# A nanobody against a DUF234-fused ATPase

The starting design is a nanobody set against an archaeal-type ATPase from Lachnospiraceae, which is fused to a C-terminal DUF234 domain. The sequence used may be a single domain of that protein.

Target: MGSVFEDMCKYYTLEQGIQGKFDNFITKVGTWWGTELLLDSNNKKFQQSADIDVVGISDIDKTAVIGECKFKNEKIDKKIYDTLIRRSALISGKYRIIKYIFFSLSGYTEWFDSFNDTNVILLTIHDLYN

Starting nanobody: QVQLQESGGGLVQPGGSLRLSCAASGDTSRITVVGWYRQAPGHQRELVAVKFGADVTFYTESVKGRFTISRDNARKMVYLQMNSLKPEDTAVYYCNALASDYEGGWSLAERYWGQGTQVTVSS

Here is the predicted structure of the unmutated complex.
């Protein structure tokens, strides 16, 4: 079920992006994976696996939208938001990131109640196919 | 890359049935999402049905209960069974697929379209 929800999220991103809804013209959609370099509690570097669930690409503009899909009885919280923002740096050398999209099955924590960043899009499954 | 070829369109009376077929060729193992769209003269192309994996399908409201999307991966076919056809179903129907390429930590999909097949529902 998780990979199907990810496919739904990518499909939505492409449909909206072809229509110019993200301030660019997106023609490709997918996933990125690699590694990230972080610091532990002793300020020592370590690597870990990283992925970005949704990437929507404009090759014409060299811009992207990126997103996170959460498919279980887990609400999207500030930690998940912060992780996506941090991971944007892993691809920003190739594409300038213009929007951040979150797709939640179970909704968002109260941290998001006063959120008003126009570059961040918060969606639920009910938003995907209206 | 992926090529799509529709067939099975034609003229049918109201209340009738048609089965549209879409033959996929090329890198068909990379197809992740399949669907059908339609476009009537003077209208924008609209989603009719989309299928995600084996179990999840979505239909536009006007065709729910009448149309069924299915996929046969072994035969590389996508189908749209259309029952209880109405004049407002008259349109060119397009097969659609998303297919992925993998390179250097990226999986990026593009949309592929067939050429379309005309369905006309008229008495």
């Amino acid at each position: 079920m998780g990979s199907v929800f990810e496919d739904m999220c990518k499909y939505y991103t492409l449909e909206q992006g072809i229509q110019g809804k993200f301030d660019n013209f997106i023609t490709k959609v997918g996933t990125w994976w690699g590694t990230e370099l972080l610091l532990d509690s002793n300020n020592k570097k370590f690597q870990q696996s990283a992925d970005i669930d949704v990437v929507g690409i404009s090759d014409i503009d060299k811009t992207a939208v990126i997103g996170e899909c959460k498919f279980k009885n887990e609400k999207i919280d500030k930690k998940i938001y912060d992780t996506l923002i941090r991971r944007s740096a892993l691809i920003s050398g190739k594409y300038r990131i213009i929007k951040y999209i979150f797709f939640s099955l179970s909704g968002y924590t109260e941290w998001f109640d006063s959120f008003n960043d126009t570059n961040v899009i918060l969606l639920t499954i009910h938003d995907l196919y209206n | 890359q992926v090529q799509l070829q529709e067939s099975g369109g034609g003229l049918v009376q109201p209340g009738g049935s048609l089965r549209l077929s879409c033959a996929a060729s090329g890198d068909t193992s990379r197809i992740t999402v399949v669907g059908w769209y339609r476009q009537a003269p003077g209208h924008q192309r609209e989603l009719v049905a989309v299928k995600f994996g084996a179990d999840v399908t979505f239909y536009t409201e006007s065709v729910k209960g009448r149309f069924t999307i299915s996929r046969d991966n072994a035969r590389k076919m996508v189908y749209l069974q259309m029952n209880s056809l109405k004049p407002e179903d008259t349109a060119v129907y397009y097969c659609n697929a998303l297919a992925s390429d993998y390179e250097g930590g990226w999986s990026l999909a593009e949309r592929y379209w067939g050429q379309g097949t005309q369905v006309t529902v008229s008495s």

Residues are numbered sequentially along each chain, without an antibody scheme. Every structure and outcome here comes from computation, and none from laboratory measurement.

The binder's CDR3 runs along a target strand, with Gly105, Ser107 and Ala109 forming backbone hydrogen bonds to the target's Trp33, Thr31 and Val29. Its Trp106 lies in a hydrophobic patch. CDR1, CDR2 and framework residues meet the helix bearing the target's Asp7, Met8 and Tyr11. This design is the first lead.

## Leucine 98 to proline, leucine 108 to glutamine, alanine 109 to glycine

Swapped into the current lead, these edits severely impair predicted binding. The original CDR3 residues touch the target's Tyr11, Lys28, Ile57 and Val29, but the variant finds no reliable placement. Proline restricts the backbone, glycine loosens it and glutamine replaces a nonpolar surface; any could contribute.

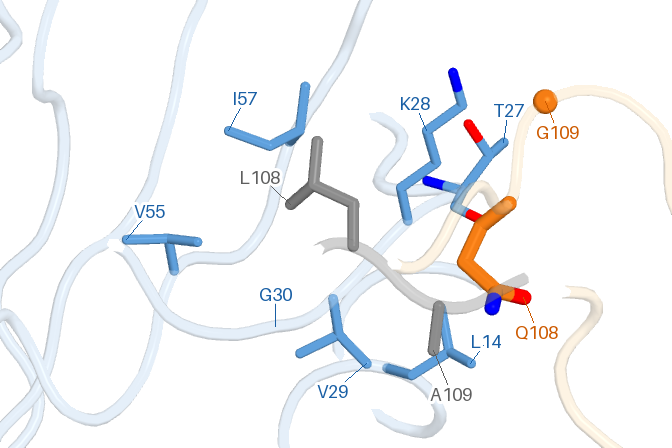
Leucine 108 to glutamine and alanine 109 to glycine, overlaid on the earlier pose near target Lys28, Val29 and Ile57 (old side chains gray, new orange, target blue). Each close-up shows one of several predicted models, with close polar atoms joined by dashes; the text follows the consensus of the predictions, so the two can differ.

## Tryptophan 106 to glutamate, serine 107 to leucine, arginine 111 to histidine

Against this variant, the current lead holds a large predicted advantage. No convincing pose emerges. Glutamate puts a charge where the binder's indole ring meets the target's Trp32, Val55, Ile91 and Tyr95, while histidine poorly replaces arginine's salt bridge to target Glu15. The edits' separate costs are unknown.

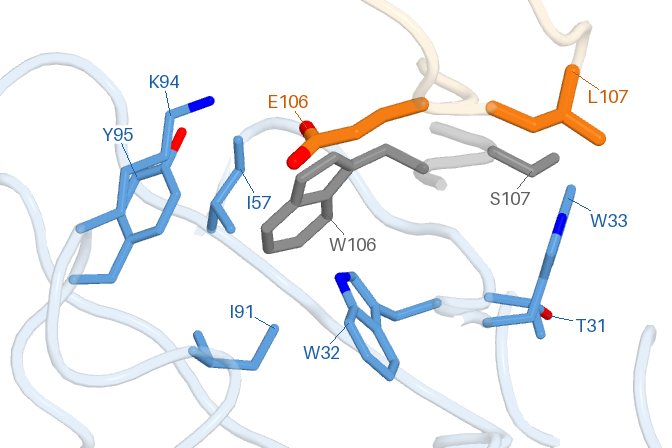
Tryptophan 106 to glutamate and serine 107 to leucine, near target Trp32, Trp33 and Tyr95.

## Glycine 105 to glutamine, serine 107 to alanine

This pair is expected to strengthen the complex, and the variant becomes the lead. Both positions keep their backbone hydrogen bonds. Gln105 adds packing against the target's Trp32 and Trp33 and a side-chain hydrogen bond to the latter's backbone, while Ala107 preserves serine's contacts. The new contacts suggest a role for glutamine, though neither edit is tested alone.

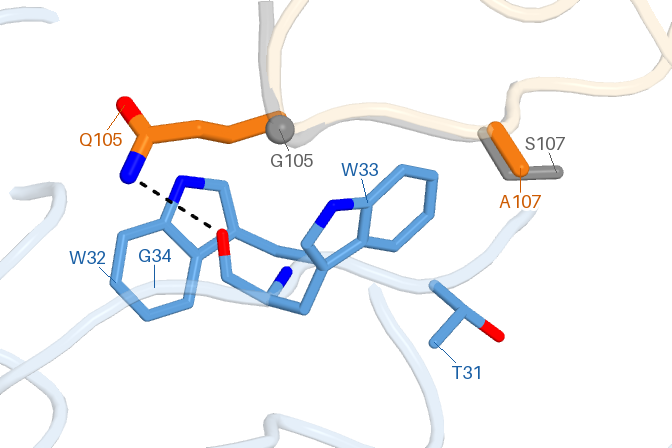
Glycine 105 to glutamine and serine 107 to alanine, beside target Thr31, Trp32 and Trp33.

## Alanine 109 to leucine

With leucine in place, the target is predicted to be engaged better, and the edit is carried forward. The backbone bond to target Val29 persists. Elsewhere, the binder's Val56 gains target Met8 and its Trp106 gains target Ile57, while packing on the target's Tyr11, Leu14 and Lys28 diminishes. This exchange offers no clear explanation.

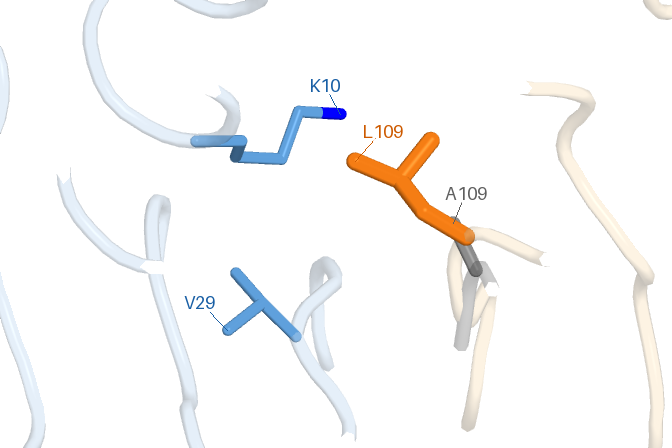
Alanine 109 to leucine, near target Lys10 and Val29.

## Phenylalanine 52 to tyrosine

Introduced into the current lead, this CDR2 edit sharply reduces predicted binding. Both rings rest against the target's Asp7, Met8 and Tyr11, so the contacts do not reveal why. The added hydroxyl may be crowded, or buried without a good partner.

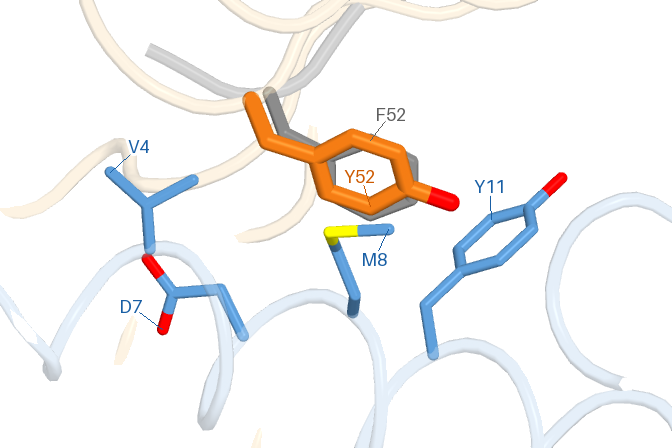
Phenylalanine 52 to tyrosine, against target Asp7, Met8 and Tyr11.

## Phenylalanine 58 to leucine, tryptophan 106 to isoleucine

The prediction favors the current lead by a wide margin. Leu58 still meets target Tyr129. Ile106 keeps the target's Trp32 and Val55 but loses its Ile57, Ile91 and Tyr95, suggesting that a small hydrophobic side chain cannot span the patch.

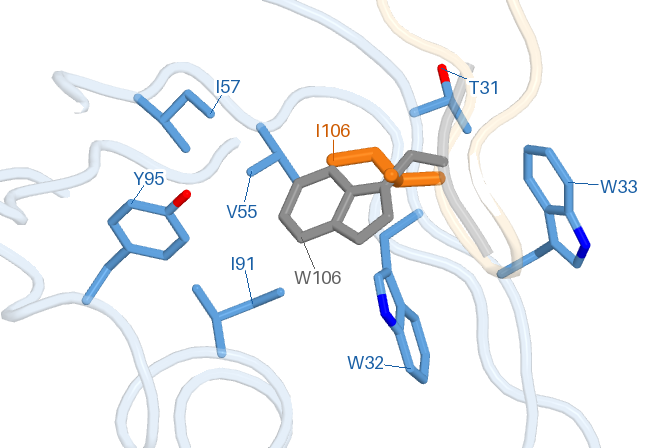
Tryptophan 106 to isoleucine, among target Trp32, Val55, Ile57, Ile91 and Tyr95.

## Valine 33 to leucine, glycine 53 to leucine, tyrosine 102 to asparagine

These edits are expected to weaken the complex. Leu33 sits more firmly on target Tyr11, but Leu53 finds no lasting partner, and Asn102 only grazes target Trp33, where tyrosine packs. The binder's Trp106 also loses target Ile57. The losses may outweigh the local gain.

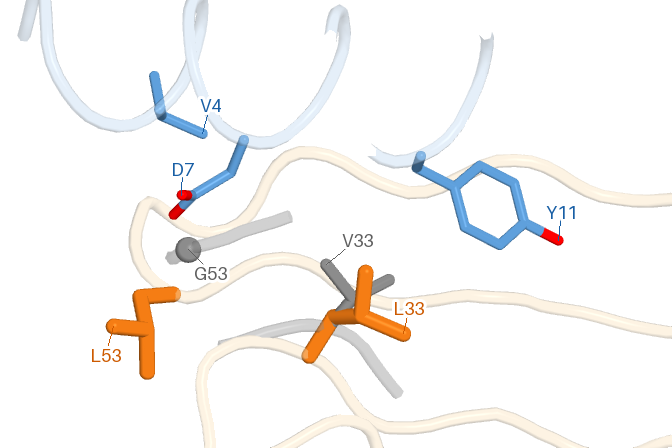
Valine 33 to leucine and glycine 53 to leucine, near target Val4, Asp7 and Tyr11.

## Valine 33 to methionine, threonine 57 to alanine, phenylalanine 58 to isoleucine

This variant is predicted to engage the target better, and takes over as lead. The long, flexible Met33 settles on target Tyr11, which valine only brushes. Ile58 retains target Tyr129, and Ala57 comes into light contact with it. The binder's Thr32 gains target Asp7 and its Val56 gains target Tyr129, although its Leu98 leaves target Tyr11. Closer packing across the helices plausibly helps, with the credit undivided.

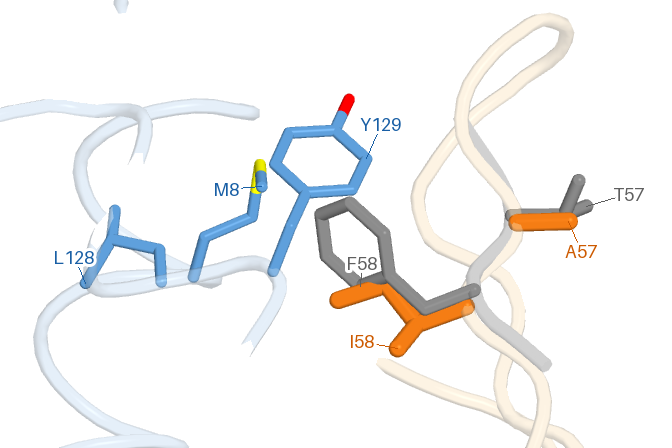
Phenylalanine 58 to isoleucine and threonine 57 to alanine, near target Met8, Leu128 and Tyr129.

## Threonine 32 to asparagine

Placed in the current lead, this CDR1 edit leaves predicted binding about the same and is not kept. Asparagine adds a hydrogen bond to target Asp7, but the binder's Val56 loses target Tyr129 and its Leu109 loses target Lys10. A new bond that competes with water may be worth little.

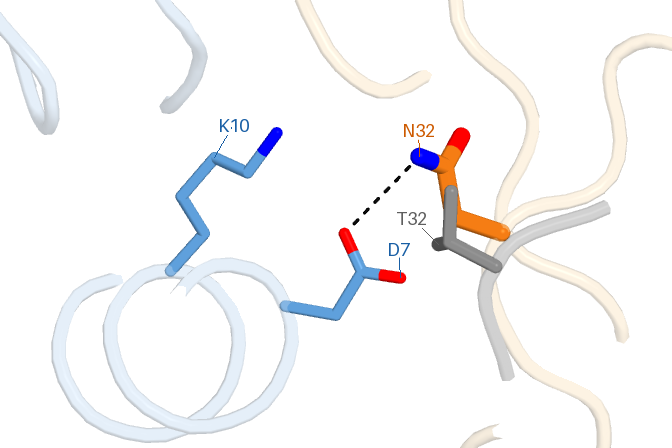
Threonine 32 to asparagine, near target Asp7 and Lys10.

## Threonine 32 to tyrosine, tryptophan 106 to leucine

The predicted advantage lies heavily with the current lead. Tyr32 keeps only a faint touch on target Asp7. Leu106, like isoleucine, fails to reach the target's Ile57, Ile91 and Tyr95, and neighboring Gln105 loses its side-chain hydrogen bond. An underfilled patch again seems likely.

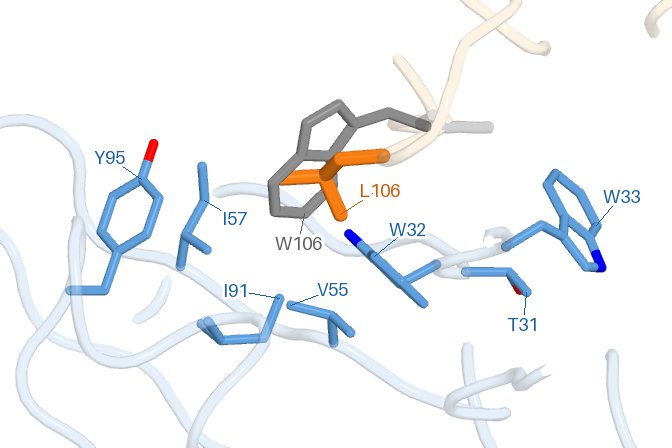
Tryptophan 106 to leucine, among target Trp32, Val55, Ile57, Ile91 and Tyr95.

## Threonine 32 to tyrosine, tyrosine 102 to isoleucine, alanine 107 to phenylalanine

A weaker complex is expected from this combination. Tyr32 hydrogen-bonds to target Asp7 and Phe107 adds packing on target Thr31, but Ile102 largely withdraws from target Trp33. The binder's Val56 loses the target's Met8 and Tyr129, and its Gln105 loses the side-chain bond. The new rings may nudge the binder out of position.

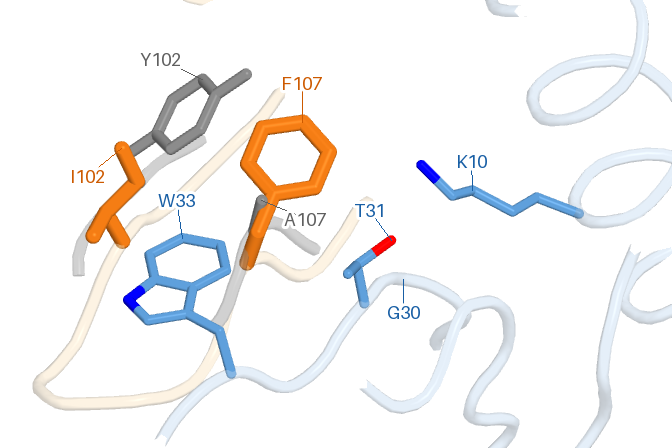
Alanine 107 to phenylalanine and tyrosine 102 to isoleucine, near target Thr31 and Trp33.

## Phenylalanine 52 to arginine

With arginine here, predicted engagement is far poorer than the current lead's. Although target Asp7 offers an opposite charge, no dependable pose results. As with tyrosine, a polar group seems ill suited to this seat against the target's Met8 and Tyr11.

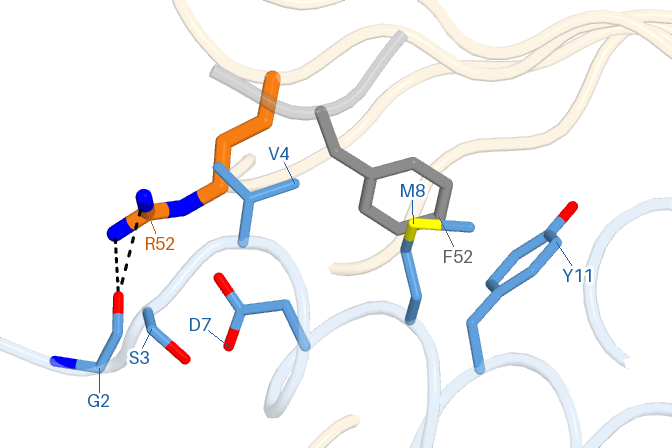
Phenylalanine 52 to arginine, near target Asp7, Met8 and Tyr11.

## Tyrosine 102 to histidine, glycine 104 to leucine

Built into the current lead, these edits impair predicted binding. Tyrosine's packing on target Trp33 and glycine's light touch there both lapse. Histidine's greater polarity or the loss of glycine's backbone freedom could be responsible.

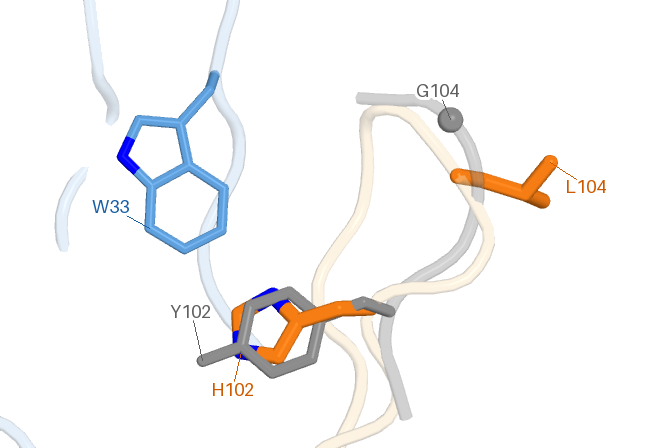
Tyrosine 102 to histidine and glycine 104 to leucine, near target Trp33.

## Tyrosine 102 to phenylalanine

The predicted result is roughly a tie, and the current lead stays. Phenylalanine covers target Trp33 as tyrosine does, so the hydroxyl appears dispensable.

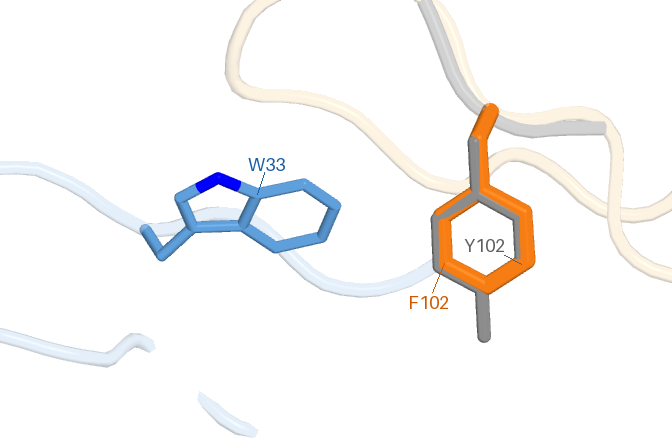
Tyrosine 102 to phenylalanine, beside target Trp33.

## Valine 56 to isoleucine, tryptophan 106 to threonine, arginine 111 to lysine

These edits are expected to weaken the complex greatly. Ile56 keeps the target's Met8 and Tyr129, and Lys111 keeps the salt bridge to target Glu15. Small, polar Thr106 retains only target Trp32, making it the likeliest cause.

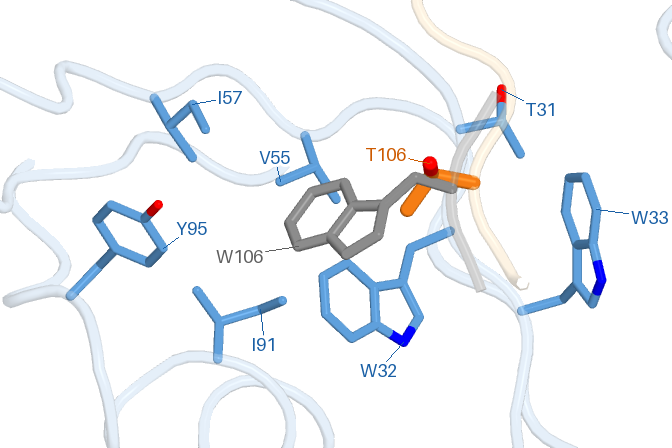
Tryptophan 106 to threonine, among target Trp32, Val55, Ile57, Ile91 and Tyr95.

## Phenylalanine 52 to tyrosine, glycine 104 to tryptophan

With this pair in place, the target is predicted to be held much less well. Tyr52 keeps phenylalanine's partners, and Trp104, despite its bulk, merely skims target Trp33. The earlier result for Tyr52 alone could account for the decline.

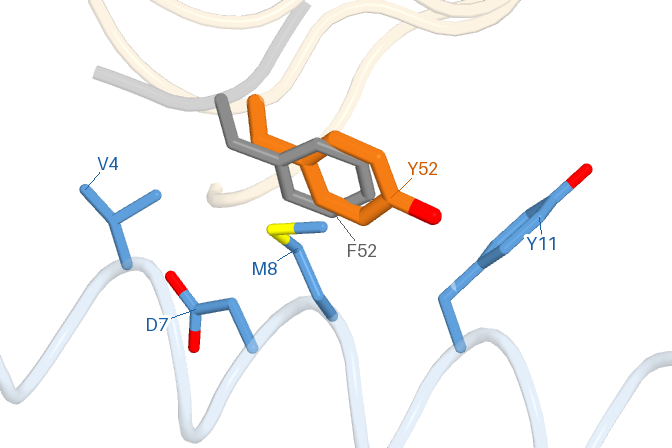
Phenylalanine 52 to tyrosine, beside target Asp7, Met8 and Tyr11.

## Glycine 104 to asparagine, glutamine 105 to glutamate, leucine 109 to asparagine

Added to the current lead, these edits cut predicted binding steeply. The backbone pairing survives, and Asn104 stays marginal. Glu105 lacks glutamine's amide donor and loses the side-chain bond to target Trp33's backbone, while Asn109 trades packing on target Lys10 for Val29. Each may undo an earlier gain.

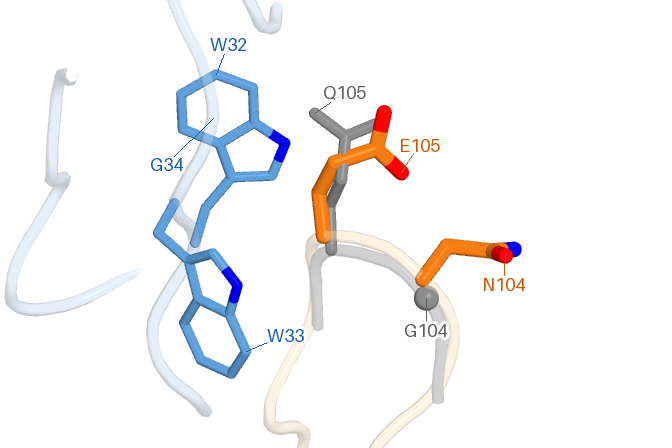
Glutamine 105 to glutamate and glycine 104 to asparagine, near target Trp32 and Trp33.

## Tyrosine 102 to isoleucine

Variant and current lead come out about level in prediction, so tyrosine remains. Isoleucine also packs on target Trp33, suggesting that nonpolar surface suffices without a ring. The earlier decline involving Ile102 therefore probably depends on its companions, Tyr32 and Phe107.

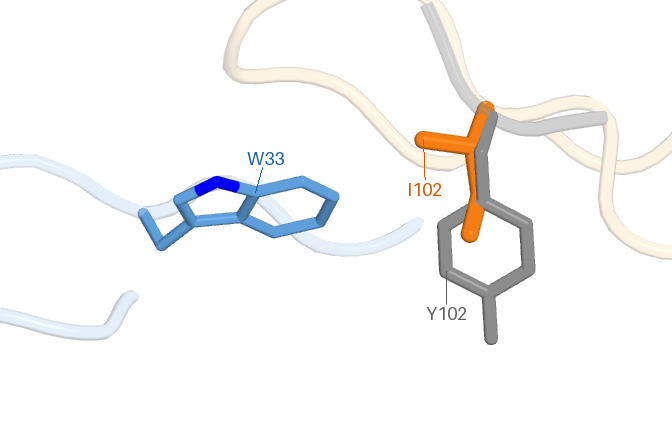
Tyrosine 102 to isoleucine, beside target Trp33.

## The resulting design

The best design carries Met33, Ala57, Ile58, Gln105, Ala107 and Leu109. Its interface is modelled with confidence, and its predicted binding is far better than the starting design's.

Final nanobody: QVQLQESGGGLVQPGGSLRLSCAASGDTSRITMVGWYRQAPGHQRELVAVKFGADVAIYTESVKGRFTISRDNARKMVYLQMNSLKPEDTAVYYCNALASDYEGQWALLERYWGQGTQVTVSS

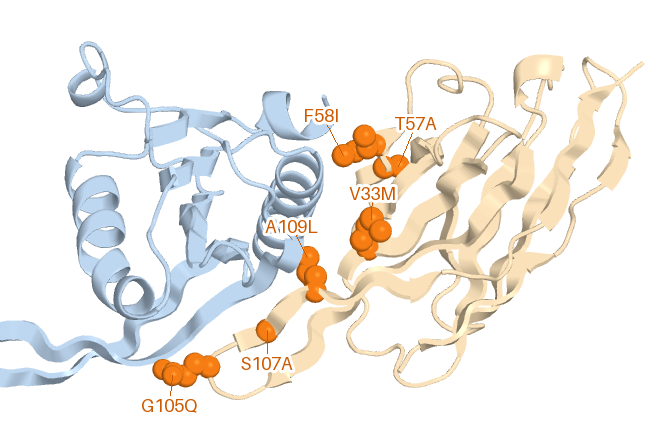
The whole final complex, with the target pale blue, the binder pale orange and side chains that differ from the start as orange spheres.

## What this target wants from a binder

Along the target's strand, the predictions favor backbone pairing through binder positions 105, 107 and 109, best seen with glutamine, alanine and leucine. Trp106 spans the adjoining hydrophobic patch; every variant replacing it fares far worse, though always alongside other edits. Position 102 accepts tyrosine, phenylalanine or isoleucine against target Trp33.

On the helices, the predictions favor Phe52 against the target's Asp7, Met8 and Tyr11, with nonpolar support from binder positions 33, 50, 56 and 58. The binder's Tyr37 hydrogen-bonds to target Tyr11, and its Arg111 pairs with target Glu15.

The predictions argue most directly against a hydroxyl or positive charge at binder position 52, and also against a smaller residue at 106. On evidence from combined edits only, they discourage replacing Gly104, or placing an acid at 105, bulk at 107 or a polar residue at 109.